The target was a DUF1828 domain-containing protein from Comamonadaceae: MPLDIGFLRQDGTHDCRLQLQNDGCYWFLHPWFVRVQETTGRYVDLYGDAQFHESNGLSALAHAISQARTAAGTQPREWRVHTGTQLKPVPQELYDTVQRAELLKTIERFQALVEEAKSRGATLYFWGD

The starting binder was a nanobody (VHH) of 122 residues: DVQLVESGGGSVQAGGSLRLSCAASGRLSSIFAMAWFRQAPGKEREFVVAINLRFDVTSYADSVKGRFTISVDNAKDTVYLQMNSLKPEDTAVYYCAAVRKRSGGSVSYDYWGLGTQVTVSS

Co-folded model of the target and the binder:
């Protein structure tokens, strides 16, 4: 299932604005999500929940996404991103082929969403299953 | 699917209190958000209060803020609405509503109870 990213409406329902999949995009971003966790205690998990606000790590997330955008811009037109390790039936490393242009589109949408949260003074919610 | 059963409605004098219950047929852990709405005769249904069960976030309509409190009993899969300092304008049928998480898109409340009448007399 995707990781949903967005806002909560006043009536408690969600306004889902972006989704991350278990693919090369999420795993390209993952080292920056680890850094955000190290500095804020908040982890952007494909299978978990998180929330970010100006008072609670939103600026750290914005900085991490900006760094990731710069890093993505220096990649080849396409390349392989490590997405995991299979342990059974046989150990092997798993990869996804990522297109630089598509990754940048996603990162830019994510960056814009974080900036929207900052300008509104809103909490940005992450919910995965 | 989720079935919702409201109870606790009735008649009370202005200034009084009532506690509404909304029992869910499934576990609350499968529900993303629950809300109370109300509808008075001749008026459109209006939002009263919601709780997002995933993030434990509550939101109240301005007209009830400070007087109404939503709470949850996970053991009984039940959500409560404590209504204090009731006014005649609170008279309405109160509906419990729920939304389950689904893949993709924005959603609205899909599961509704049949409602419980609250009448506040002067």
């Amino acid at each position: 299932m995707p990781l949903d990213i967005g806002f909560l409406r006043q009536d408690g329902t969600h306004d889902c604005r972006l989704q991350l999949q278990n693919d090369g995009c999420y795993w390209f971003l993952h080292p920056w999500f680890v850094r955000v966790q190290e500095t804020t205690g908040r982890y952007v998990d494909l299978y978990g929940d998180a929330q970010f606000h100006e008072s609670n790590g939103l600026s750290a997330l914005a900085h991490a996404i900006s760094q990731a955008r710069t890093a993505a811009g220096t990649q080849p037109r396409e390349w392989r991103v490590h997405t995991g390790t299979q342990l059974k039936p046989v150990p092997q490393e798993l990869y996804d082929t990522v297109q630089r242009a598509e990754l940048l589109k996603t990162i830019e949408r994510f960056q814009a969403l974080v900036e929207e949260a900052k300008s509104r003074g809103a909490t940005l919610y992450f919910w995965g299953d | 699917d989720v079935q919702l059963v409201e109870s606790g409605g009735g008649s009370v004098q202005a200034g009084g209190s009532l506690r509404l219950s909304c029992a869910a047929s499934g576990r609350l852990s499968s529900i993303f958000a629950m809300a109370w709405f109300r509808q008075a005769p001749g008026k459109e249904r209006e939002f009263v209060v919601a709780i997002n069960l995933r993030f434990d976030v509550t939101s109240y309509a301005d007209s009830v803020k400070g007087r109404f409190t939503i709470s949850v009993d996970n053991a009984k899969d039940t959500v409560y609405l404590q209504m204090n300092s009731l006014k005649p304008e609170d008279t309405a049928v109160y509906y419990c509503a729920a939304v389950r998480k689904r893949s993709g898109g924005s959603v609205s409340y899909d599961y509704w109870g049949l409602g419980t009448q609250v009448t506040v007399s002067s």

The site lay mostly on strands of the target. The stretch from Leu8 to His14 faced all three of the nanobody's CDR loops and part of its framework, while a neighboring patch, with aromatic Tyr125 and Trp127 and acidic Asp49 and Asp129, chiefly met CDR2. Residues are numbered sequentially along each chain, not by an antibody scheme.

All structures and effects on binding were computed, and none was measured. Each mutant was compared with its parent, the best design up to that point.

## Mutant 1: V57L

In CDR2, Val57 rested against the target's Leu8. Swapping it for leucine was predicted to be strongly unfavorable for binding, and the parent was kept. No reliable pose emerged, so contacts could not explain the result, though the longer side chain may have lacked room.

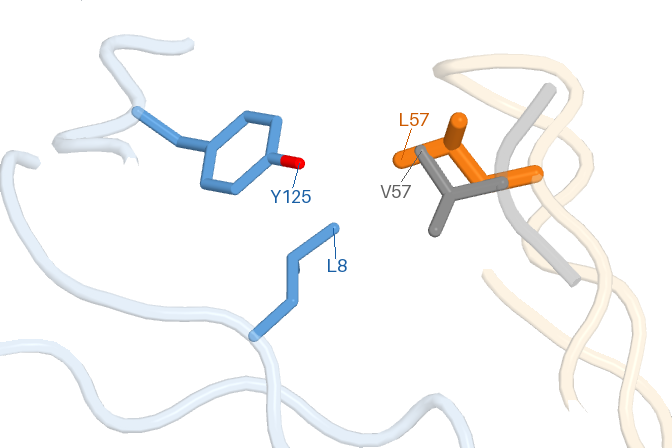
V57L, with the old side chain in gray, the new one in orange, and the target's Leu8 and Tyr125 in blue. The close-ups each come from a single predicted structure, whose polar contacts are dashed; a bond that most other predictions lack is treated as absent in the text.

## Mutant 2: V107Q

Val107, in CDR3, only grazed the target's Arg9, Thr13 and His14. Owing to V107Q, the modelled complex strengthened, and this mutant became the parent. Gln107 settled against His14, and the binder's Ser103 gained a hydrogen bond to the target's Gln19. A polar side chain probably suited these polar surroundings better than valine had.

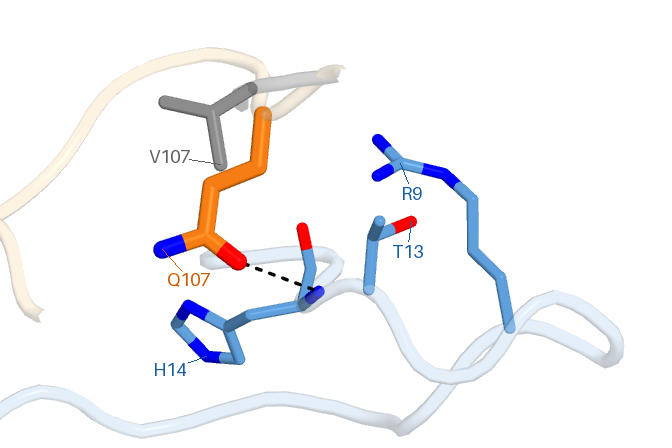
V107Q beside the target's Arg9, Thr13 and His14.

## Mutant 3: A33V

Ala33 of CDR1 lay over the target's Gly12. A33V was binding-neutral in the prediction and was not adopted. Valine still covered Gly12, but the binder's Phe32 and Ser59 stopped packing against the target's Leu8 and Gln10, respectively, and Ser103 lost its hydrogen bond. The added bulk apparently brought no net benefit.

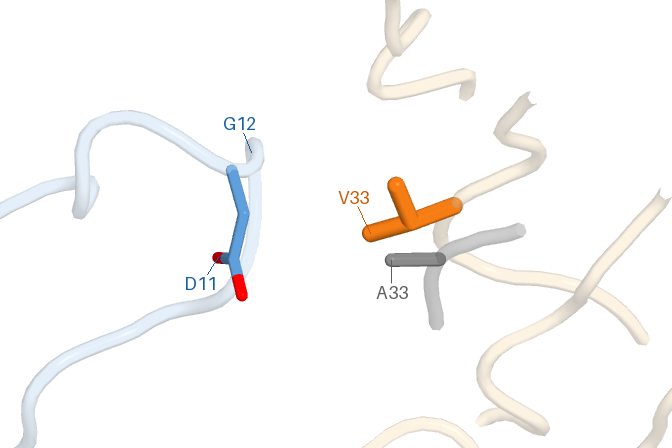
A33V beside the target's Asp11 and Gly12.

## Mutant 4: F32L

Phe32, also in CDR1, touched the target's Leu8 and His14. F32L was computed to be neutral for binding, so the parent stayed. Leu32 retained only His14, while the binder's Asn52 gained a hydrogen bond to that histidine and Ser103 met the target's Met1. These gains may have offset the loss of the ring.

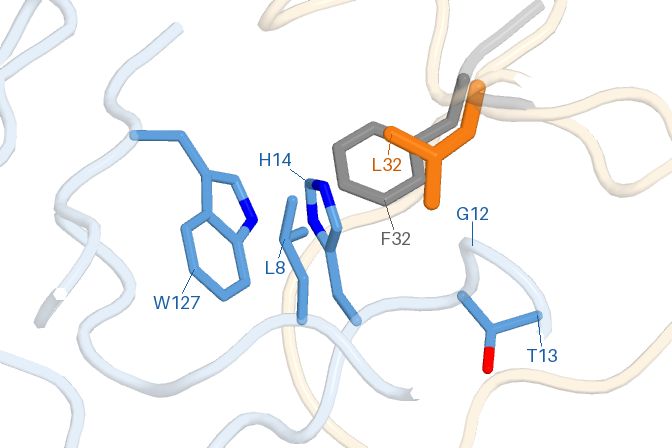
F32L among the target's Leu8, His14 and Trp127.

## Mutant 5: N52S, F55I, Y109W

In CDR2, Asn52 touched the target's Leu8 and hydrogen-bonded to its Gly12 backbone, while Phe55 lay among Leu8, Asp49, Tyr125 and Trp127. In CDR3, Tyr109 covered the target's Asp11 and Thr13 and bonded to the Asp11 backbone. Together the swaps were a large predicted loss for binding and were dropped. The mutant could not be placed with confidence. Disturbing several well-connected residues was probably too much, but no single swap could be blamed.

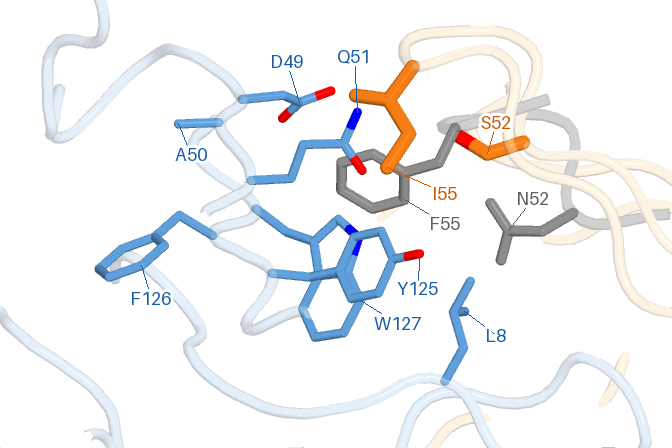
F55I and N52S near the target's Leu8, Asp49, Tyr125 and Trp127.

## Mutant 6: Q107G

The parent's Gln107 leaned on the target's His14. Q107G was predicted to be favorable for binding and was carried forward. Gly107 merely brushed the target's Arg9 and Thr13, and the binder's Ser103 lost its bond to Gln19, so the contacts did not explain the gain. Glycine may have let the loop adopt a less strained shape.

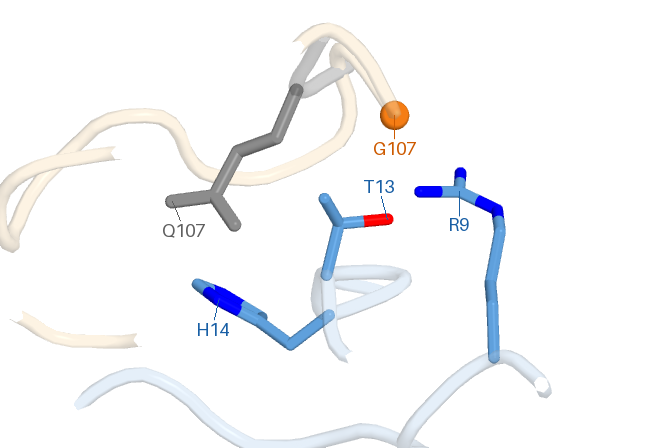
Q107G beside the target's Arg9, Thr13 and His14.

## Mutant 7: Y109K

The binder's Tyr109 lay across the target's Asp11 and Thr13, hydrogen-bonded to the Asp11 backbone. Owing to Y109K, the modelled complex weakened, and tyrosine was retained. Lysine touched the same residues and formed a salt bridge with Asp11, but the backbone bond disappeared. A flexible charge pair seemed a poor substitute for a rigid ring and its hydrogen bond.

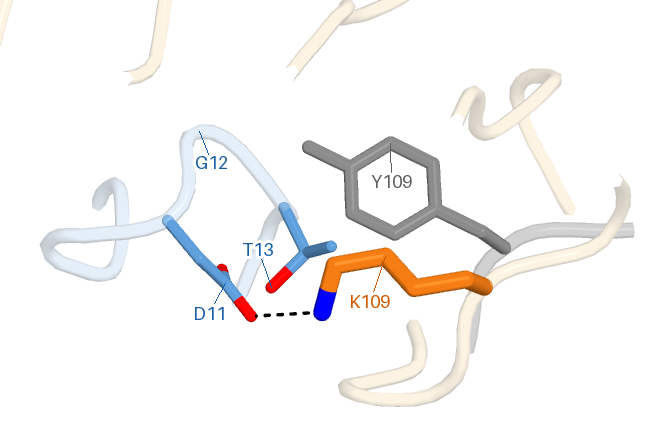
Y109K beside the target's Asp11, Gly12 and Thr13.

## Mutant 8: A33V with Gly107

The binder's Ala33, still over the target's Gly12, was again swapped for valine, now in the Gly107 parent. This was a predicted loss for binding and was set aside. Val33 kept its contact and Asn52 gained a bond to the target's His14, but the binder's Phe32, Ala50 and Ser59 lost their packing against Leu8, Asp11 and Gln10, respectively. Valine may have nudged its neighbors out of place.

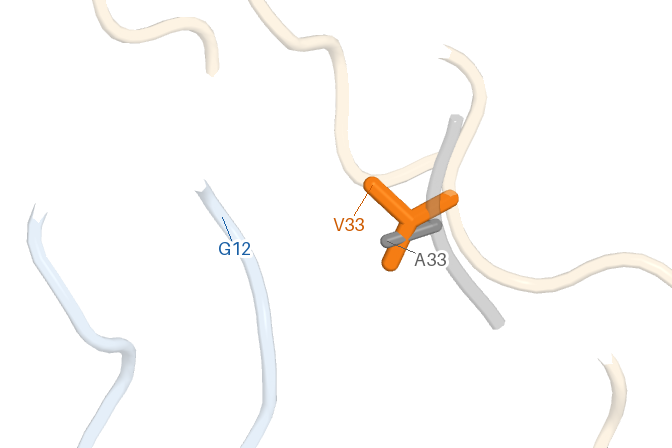
A33V over the target's Gly12.

## Mutant 9: F32G, N52K, V57E

The binder's Phe32, Asn52 and Val57 all touched the target's Leu8. Phe32 also reached His14 and Trp127, and Asn52 bonded to the Gly12 backbone. The combined swaps were computed to be strongly unfavorable for binding and were discarded. No dependable pose was found. Removing a ring and placing charges around a hydrophobic leucine was a plausible cause, although the individual effects were not separated.

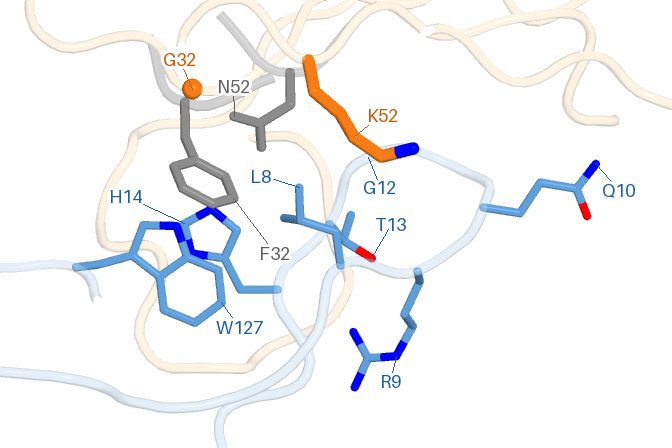
N52K and F32G near the target's Leu8, Gly12, His14 and Trp127.

## Mutant 10: F32L, A33V, G107T

In the parent, Phe32 met the target's Leu8, His14 and Trp127, Ala33 covered Gly12, and Gly107 skimmed Arg9 and Thr13. Owing to the three swaps together, the modelled complex strengthened, giving a new parent.

Leu32 touched His14, and Val33 stayed on Gly12. Thr107 packed against His14, hydrogen-bonded to its backbone through both side chain and main chain, and made a further main-chain bond to Arg9. The binder's Asn52 gained a bond to His14, and the Gly105 backbone bonded to the target's Asp4, although Ser59 lost its packing on Gln10. Threonine's hydroxyl probably helped fasten CDR3 along the target strand, but this comparison could not apportion the credit.

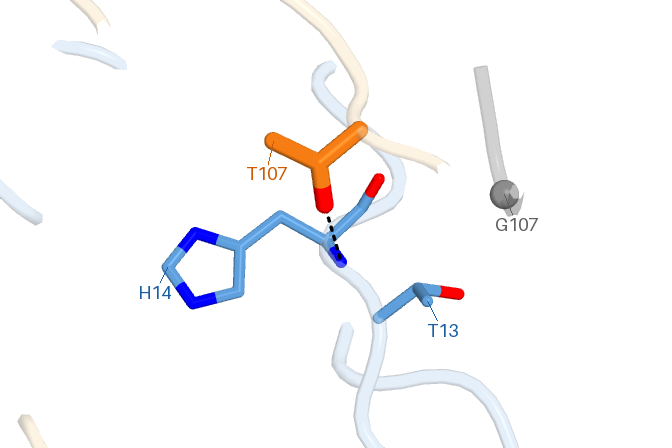
G107T near the target's Thr13 and His14, with the old binder laid onto the new pose.

## Mutant 11: G105S, T107L, S108G

Within CDR3, Gly105 bonded to the target's Asp4, Thr107 held Arg9 and His14, and Ser108 scarcely reached Thr13. The swaps were jointly binding-neutral in the prediction, and the parent remained. Leu107 and Gly108 made no lasting contact, and framework Phe47 left the target's Gln10. However, Ser105 took over a bond from Ser106 to the target's Cys16 backbone, Gly104 bonded to Asp4, and Ser106 engaged Arg9 and Thr13. The loop appeared to have slipped by one residue, perhaps compensating for the missing threonine.

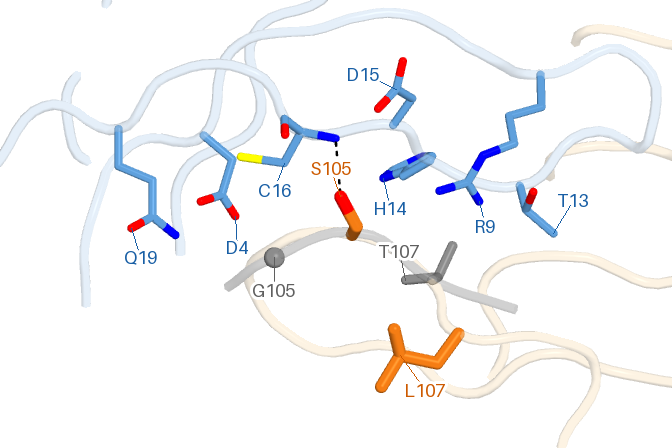
G105S and T107L near the target's Asp4, Arg9, His14 and Cys16.

## Mutant 12: L32Y, V57T, S106E

The binder's Leu32 touched the target's His14, Val57 rested on Leu8, and Ser106 bonded to the Cys16 backbone. This combination was predicted to be strongly unfavorable for binding and was not kept. Tyr32 added a hydrogen bond to the target's Asp129, and Glu106 formed a salt bridge with Arg9 but sat near the like charge of Asp15. Thr57 and Asn52 no longer packed against Leu8, and Thr107 lost its main-chain bonds. Repulsion and loosened contacts may have outweighed the new polar pairings.

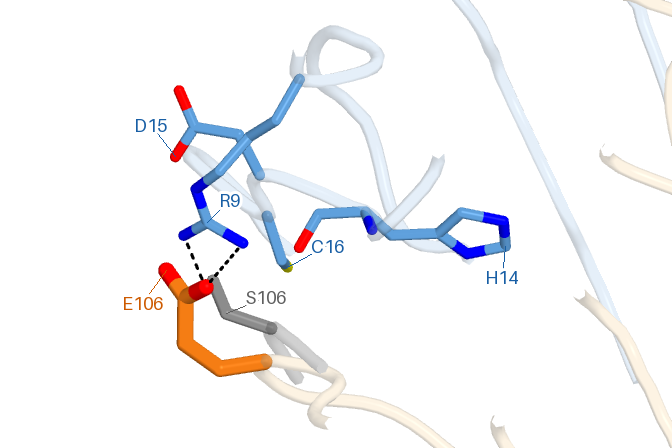
S106E among the target's Arg9, His14, Asp15 and Cys16.

## Mutant 13: L32W, R102S, Y109D

The binder's Leu32 lay on the target's His14, Arg102 of CDR3 grazed Asp129, and Tyr109 held Asp11 and Thr13. The swaps amounted to a large computed loss for binding, leaving the parent in place. Trp32 reached both His14 and Trp127, but Ser102 and Asp109 found no stable partner. The binder's Arg54 came off Trp127, and Thr107 lost its bond to Arg9. Replacing tyrosine with an acid near Asp11 was a likely contributor, though it was not tested alone.

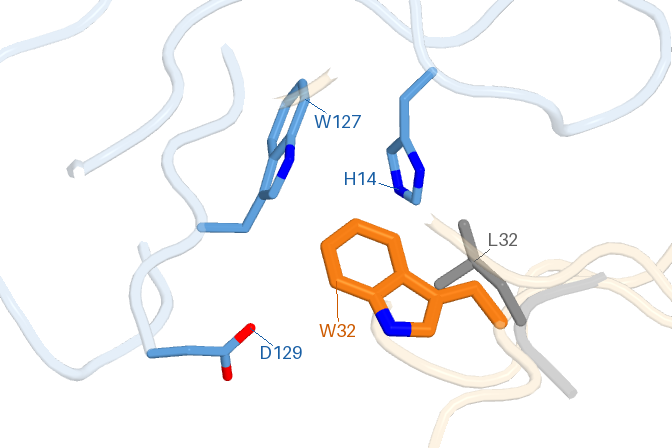
L32W beside the target's His14, Trp127 and Asp129.

## Mutant 14: T107I

The binder's Thr107 was hydrogen-bonded to the target's Arg9 and His14. Owing to T107I, the modelled complex weakened sharply, and threonine stayed. Ile107 made only glancing contact with Arg9, Thr13 and His14. Although Ser59 regained its packing on the target's Gln10, Gly105 and Ser106 lost their bonds to Asp4 and Cys16. Isoleucine shares threonine's branching but is larger and has no hydroxyl, suggesting that this loop arrangement relied on a compact polar residue.

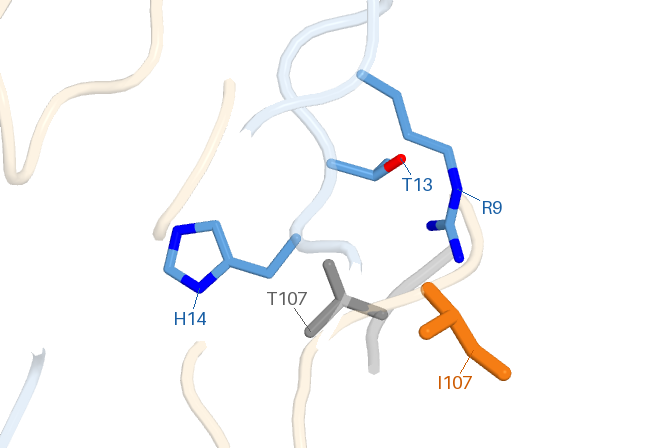
T107I beside the target's Arg9, Thr13 and His14.

## Mutant 15: S106G

Ser106 of CDR3 hydrogen-bonded to the backbone of the target's Cys16. S106G was a predicted loss for binding and was not adopted. Gly106 made a main-chain bond with the target's His14, but Thr107 lost its own main-chain bond and packing there, and Gly105 released Asp4. Serine had probably helped keep the loop aligned.

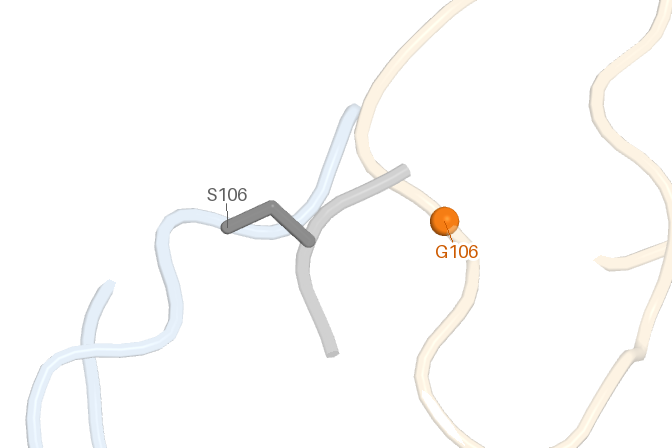
S106G, with the old binder laid onto the new pose.

## The resulting design

The best design was mutant 10, which differed from the start by F32L, A33V and V107T and was predicted to bind far better, with a confidently modelled interface: DVQLVESGGGSVQAGGSLRLSCAASGRLSSILVMAWFRQAPGKEREFVVAINLRFDVTSYADSVKGRFTISVDNAKDTVYLQMNSLKPEDTAVYYCAAVRKRSGGSTSYDYWGLGTQVTVSS

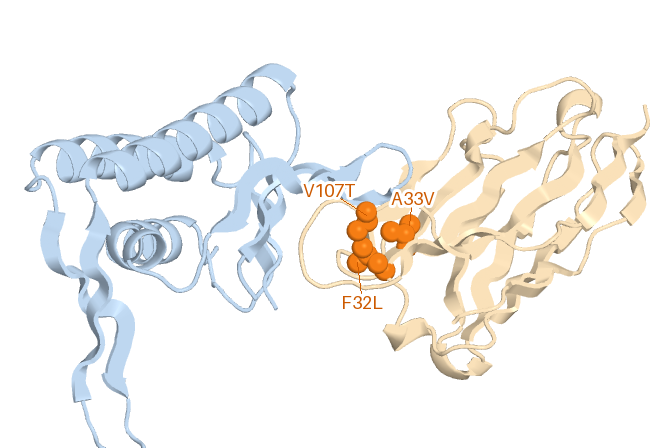
The whole final complex, with the target in pale blue, the binder in pale orange and the side chains that differ from the start as orange spheres.

The predictions favored a binder whose CDR3 hydrogen-bonded along the target's strand, with small hydroxyl residues at 106 and 107 facing the Cys16 and His14 backbones, and tyrosine at 109 over Asp11 and Thr13. In CDR2, the favored design kept compact, hydrophobic Val57 on the target's Leu8, neutral Asn52 bridging Gly12 and His14, and aromatic Phe55 against Tyr125 and Trp127. Its Arg54 paired with the target's Asp49 and Asp129, and its Phe47 covered Gln10 and Asp11, though neither was varied. In CDR1, leucine sufficed at 32, while valine at 33 featured in an improvement only alongside other swaps.

The predictions disfavored leucine at binder position 57, glycine at 106, isoleucine at 107 and lysine at 109. They also went against combinations that put charges around the target's Leu8 or acids near its Asp11 and Asp15. At this site, preserving close packing and hydrogen bonds to the target's backbone appeared to matter more than adding a salt bridge.